Side-chain changes in a minibinder for a DUF600 family protein

The target is a DUF600 family protein from Enterobacterales.

Target sequence: MSLDDKIYAEIGQLLFNAAPDDAKKIIMDAQLSLDGNCCQFKYNYINDSNDKHWFLPEDGLTDHKLRELLVSLRQFFVENIHSEQPPHWSGCIVTVDVEKMKLNVDFKYED

Starting minibinder sequence: EKAIEVTLEEAFKIIEEGEYEVTEEFLKDINNLPPGSIIYIDEREGYIDVIVQFSNPEIREAITYHLPKKN

Predicted complex (target, then binder):
């Protein structure tokens, strides 16, 4: 398992553990500062009735761990991209499909 | 392992006594928290993480800050 695969798995586990028990899809919208020292999170889930609700993790430890994982993931991209100007994503939208146990990540870039 | 919930006054006291670096953005955000915001602190060797959670969906839902010690 590559380093980035481990990071994705840990993100998914943290989101699964933090979400309400009736979540069938979990959505994290994260915005990470350029220096990585600040991260903004918005969390939503979709329940069995297809209703979308926001949520917050039960304590701040989840938010803290997610920032650390996103910093590590972005550093992985920097170290593994060989170009004149490496891409710097500013955030991401992570979707966890609980029924399929599938994670999707859409990276955001500043215009 | 758990972050510790603190008041705004407690957070500032911990940050000042530990001599952690703060940014203008951090100070602006922390001084303008809406009612119902919850502040967590996770103090480690060499840095402190400050986590702000608020339930207003029109405002940021959670923000984390990583503040290293001054040296």
């Amino acid at each position: 398992m590559s380093l980035d695969d481990k990071i994705y798995a840990e993100i998914g586990q943290l989101l699964f553990n933090a979400a309400p028990d009736d979540a069938k899809k979990i959505i994290m919208d994260a915005q990470l500062s350029l220096d990585g020292n600040c991260c903004q999170f918005k969390y939503n889930y979709i329940n069995d009735s297809n209703d979308k609700h926001w949520f917050l993790p039960e304590d701040g430890l989840t938010d803290h761990k997610l920032r650390e994982l996103l910093v590590s993931l972005r550093q992985f991209f920097v170290e593994n991209i060989h170009s004149e100007q490496p891409p710097h994503w500013s955030g991401c939208i992570v979707t966890v499909d609980v029924e399929k146990m599938k994670l999707n990540v859409d990276f955001k870039y500043e215009d | 392992e758990k972050a510790i919930e603190v008041t705004l006054e407690e957070a500032f006291k911990i940050i000042e006594e530990g001599e952690y670096e703060v940014t203008e953005e951090f100070l602006k955000d922390i001084n303008n928290l809406p009612p119902g915001s919850i502040i967590y602190i996770d103090e480690r060797e060499g840095y402190i993480d400050v986590i702000v959670q608020f339930s207003n969906p029109e405002i940021r839902e959670a923000i984390t800050y990583h503040l290293p010690k001054k040296n």

All structures and binding effects here are predictions from modelled interfaces, not measurements.

What does E25L do to the starting binder, the first parent? Prediction: The change is expected to leave binding about the same. Position 25 lies in the binder's second helix, where neither glutamate nor leucine keeps a steady contact with the target. The parent is retained.

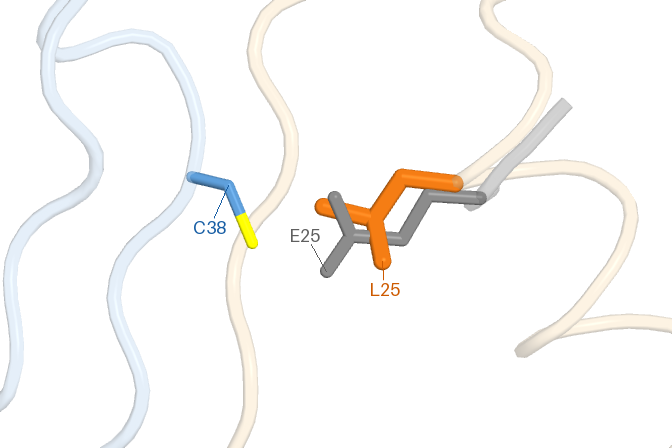
E25L and target C38, with the old side chain in gray, the new one in orange and the target in blue. Dashes in these pictures mark polar contacts in a single prediction; the text goes by what most predictions agree on, which may be fewer bonds.

What about T64V, in the binder's third strand? Prediction: The calculation favors it, and this variant becomes the parent. Both residues form a backbone hydrogen bond with target C39 and rest against F41 and D63, but valine also reaches target R67. Trading a hydroxyl for a methyl probably suits the nonpolar surface around F41. Nearby, binder D42 gains a hydrogen bond to target H64, while binder D49 loses its salt bridge to R67 and its proximity to the like-charged E68.

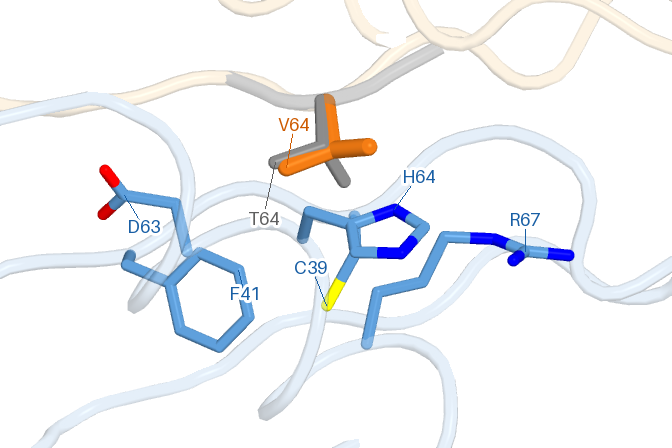
T64V with target C39, F41, D63, H64 and R67.

How does H66D fare, farther along that strand? Prediction: It is expected to diminish binding sharply. Aspartate keeps histidine's backbone hydrogen bond to target N37 and its packing against N37 and R67, and even adds a salt bridge to R67. These contacts do not explain the drop, though stripping water from a charged group may cost more than the bridge repays.

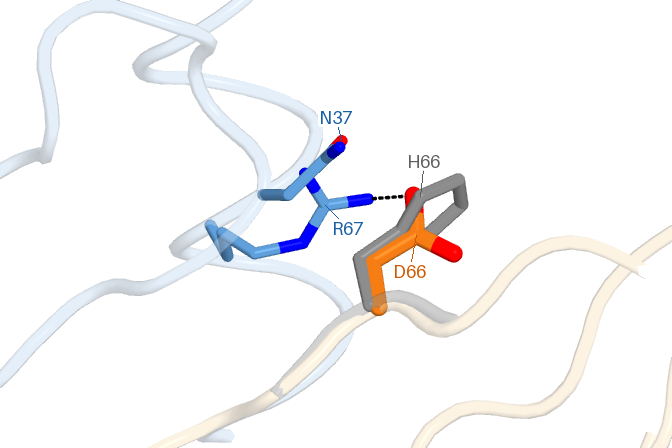
H66D with target N37 and R67.

What if R44Y and I63V come together? Prediction: The pair is modelled as neutral and is not kept. In the first strand, arginine only grazes target L61 and H64, whereas tyrosine lies against H64 and hydrogen-bonds to it. Binder D42 loses its hydrogen bond to that histidine and I51 its packing, perhaps offsetting the gain. Either residue at binder position 63 touches target Q40.

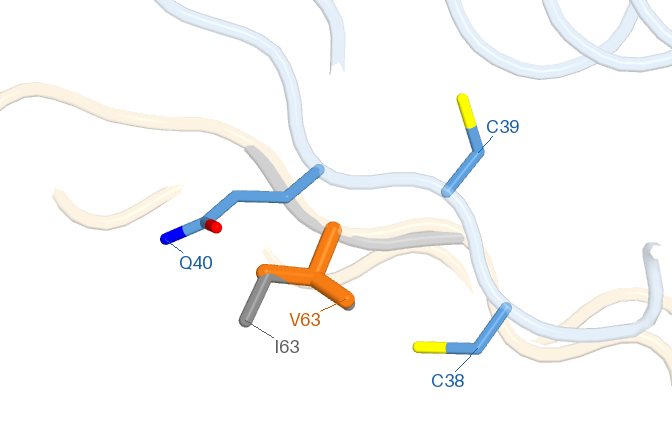
I63V with target C38, C39 and Q40.

What happens with Y47S and H66L? Prediction: The calculation disfavors this variant. Serine gives up the hydrogen bond from the second-strand tyrosine to target E68, while leucine preserves histidine's contacts with target N37 and R67. The lost bond is a plausible cause, but the two changes cannot be separated.

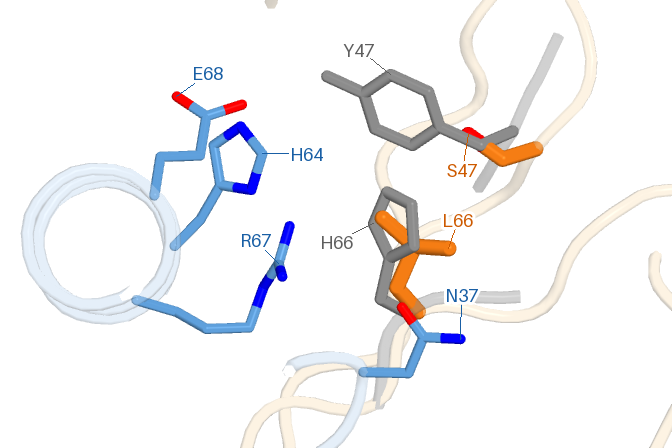
Y47S and H66L with target N37, H64, R67 and E68.

And E1Q with V64A? Prediction: Computed binding hardly moves, so the parent stays. The binder's first residue only brushes target L61 in either form. Alanine keeps the backbone bond to target C39 and the packing against D63 and R67, but no longer reaches F41, suggesting that this contact is dispensable.

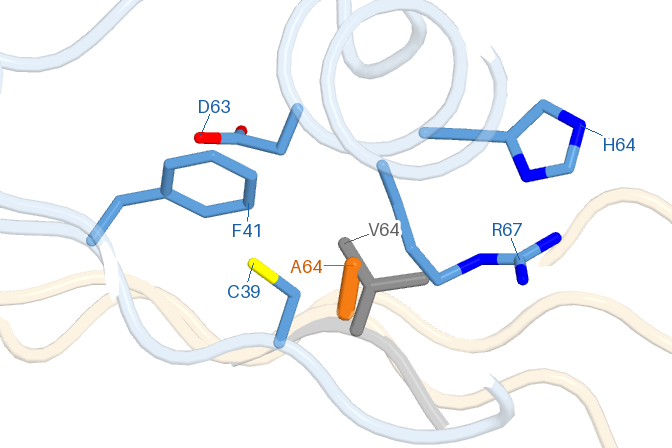
V64A with target C39, F41, D63, H64 and R67.

What do A62W and V64W do together? Prediction: They are expected to be very harmful. In the parent, these third-strand positions make backbone hydrogen bonds to target F41 and C39. The variant cannot be placed reliably on the target, so its contacts are unknown. Two bulky indole rings may keep the strands from pairing.

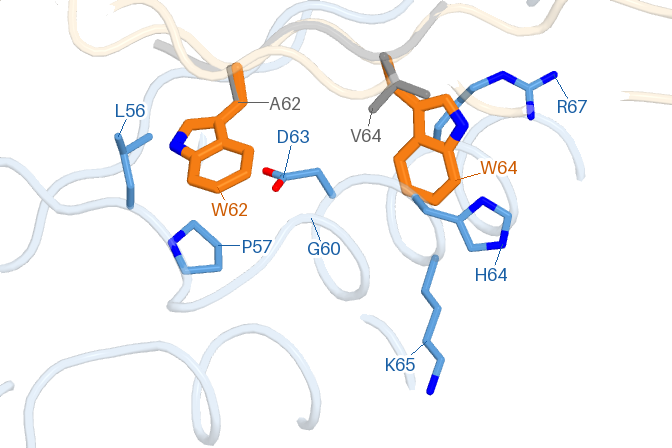
A62W and V64W laid onto the parent's pose, with target residues including L56, D63, H64 and R67.

How about D42I with V64F? Prediction: The combination is modelled as harmless, with no gain to carry forward. Isoleucine in the first strand still touches target H64 but lacks aspartate's hydrogen bond. Phenylalanine keeps the backbone bond to target C39 and contact with R67, exchanging F41 and D63 for N37 and H64. One change could be masking the other.

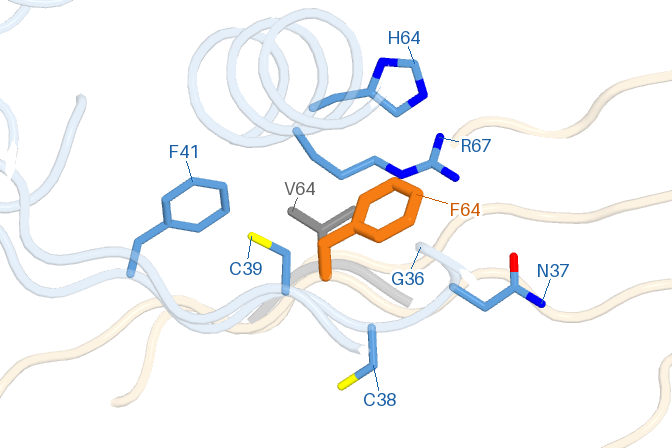
V64F with target residues including N37, C39, F41, H64 and R67.

What is the effect of Y65L? Prediction: It is expected to diminish binding. Both side chains sit against target C38 from the binder's third strand, so the contacts offer no clear explanation. A flat aromatic ring may cover this patch better than branched leucine.

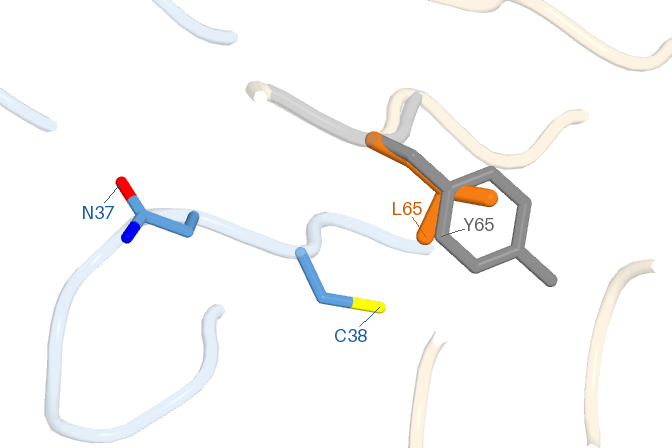
Y65L with target N37 and C38.

How does H66E compare with the parent? Prediction: It is disfavored by the calculation. Glutamate retains the contacts with target N37 and R67 and adds a salt bridge to R67, as aspartate does, though with a smaller predicted penalty. A neighboring arginine is apparently not enough to make this a good place for an acid.

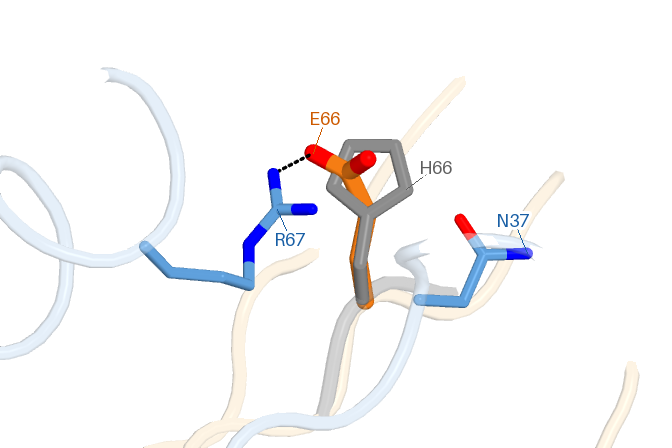
H66E with target N37 and R67.

What does D42V do on its own? Prediction: It is expected to boost binding greatly, and the variant becomes the parent. Valine gives up the hydrogen bond to target H64 but still presses against it. Binder D49 also gains packing against H64, and binder E1 against target L61. A β-branched, nonpolar residue probably suits the strand and is easier to bury against the target helix than a carboxylate. The similar D42I may have had its benefit hidden by V64F.

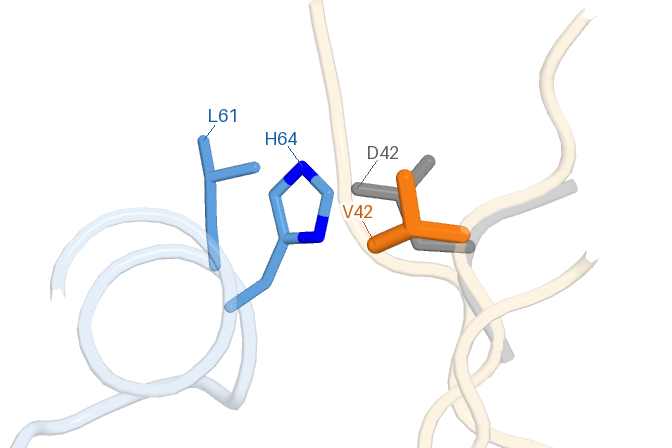
D42V with target L61 and H64.

What follows from V42I plus S55A? Prediction: The calculation has no clear preference, and the parent remains. Isoleucine extends the packing from target H64 to L61 as well, consistent with either branched hydrophobic residue fitting here. At binder position 55, in the second strand, serine and alanine both merely skim target W54 and L56.

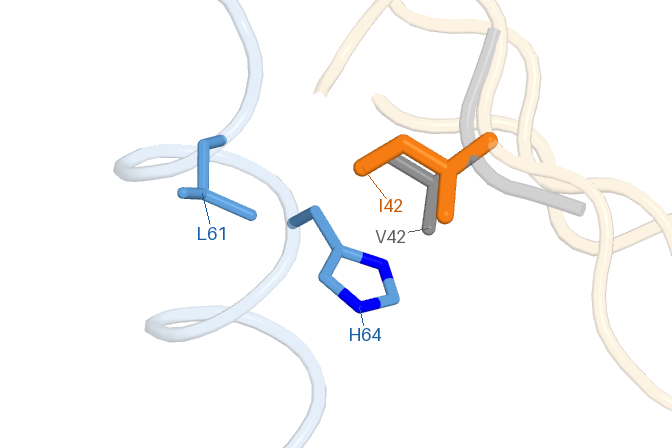
V42I with target L61 and H64.

What about A62R with H66S? Prediction: Modelled binding is essentially unchanged, and neither change is adopted. Arginine keeps alanine's backbone bond to target F41 and adds packing around target L56, a hydrogen bond to the P57 backbone and a salt bridge to D63. Serine preserves histidine's contacts with target N37 and R67. Binder Q53 loses its own bond to target P57, so arginine may partly be replacing an existing interaction.

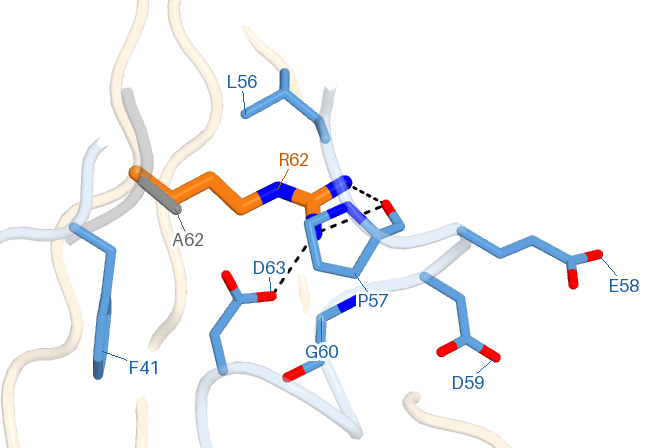
A62R with target residues including F41, L56, P57 and D63.

How do F54I and R60G fare together? Prediction: The pair is computed to be helpful, and both changes enter the parent. In the second strand, phenylalanine lightly touches target W54 and L56, and isoleucine only L56. In the third, arginine leans on target W54, whereas glycine makes only glancing contacts. Binder S55 now packs against that tryptophan, and the backbones of binder N56 and P57 hydrogen-bond to it. Removing bulk may let this turn settle around W54, though neither change can be credited alone.

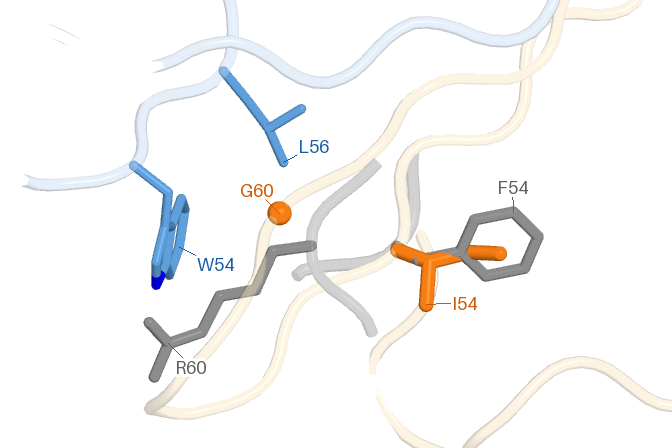
F54I and R60G with target W54 and L56.

What if A62L accompanies H66S? Prediction: The calculation strongly disfavors this variant. Both backbone bonds survive, but leucine loses alanine's packing against target F41, and serine loses histidine's packing and hydrogen bond to target R67. The bond from binder Y47 to target E68 also disappears. Since H66S is tolerated alongside A62R, leucine is a reasonable suspect, but that comparison involves a different parent.

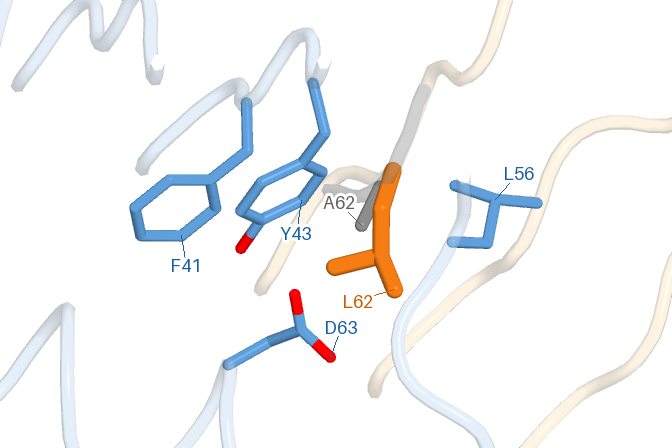
A62L with target F41, Y43, L56 and D63.

What does A62R do by itself? Prediction: It is expected to be harmless but no improvement, so alanine stays. Arginine keeps the backbone bond to target F41, trades packing there for Y43 and L56, and bonds to target D63 and the P57 backbone. Binder Q53 loses its hydrogen bonds to those same partners, which suggests an even exchange.

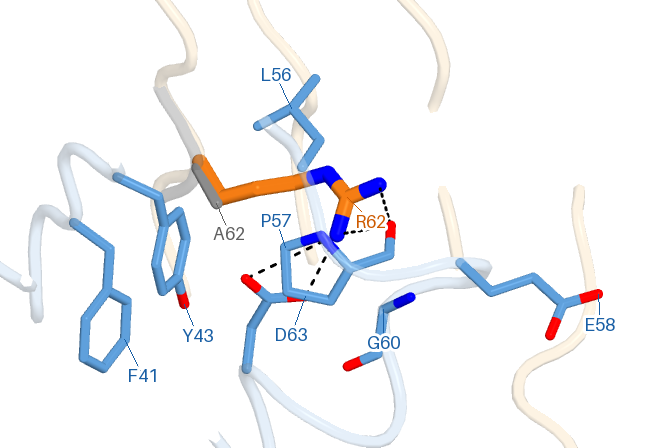
A62R with target residues including F41, Y43, L56, P57 and D63.

The best-ranked design carries D42V, F54I, R60G and T64V. It is predicted to bind far better than the starting binder, and its interface is modelled with confidence.

Final sequence: EKAIEVTLEEAFKIIEEGEYEVTEEFLKDINNLPPGSIIYIVEREGYIDVIVQISNPEIGEAIVYHLPKKN

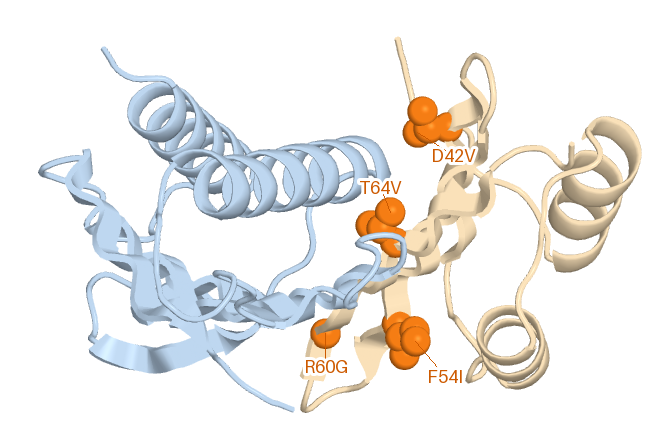
The final complex, with the target in pale blue, the binder in pale orange and side chains that differ from the start as orange spheres.

The predictions favor a binder whose third strand pairs with the target's, joining the backbones of binder positions 62, 64 and 66 to target F41, C39 and N37. Alanine suffices at 62, with arginine tolerated. Valine is preferred over threonine at 64, where alanine and phenylalanine also pass in combination with other changes. Tyrosine is preferred over leucine at 65, and histidine over either acid at 66.

Against the target helix, the calculation favors valine or isoleucine at binder position 42, beside target H64. Nonpolar binder I51 adds packing, while binder Y40, Y47, D49 and Q53 supply hydrogen bonds to the helix and the loop before it. Near target W54, isoleucine at binder position 54 and glycine at 60 are favored as a pair. The choices predicted to diminish binding are aspartate at 42, an acid at 66, leucine at 65, tryptophans at both 62 and 64, Y47S with H66L, and A62L with H66S.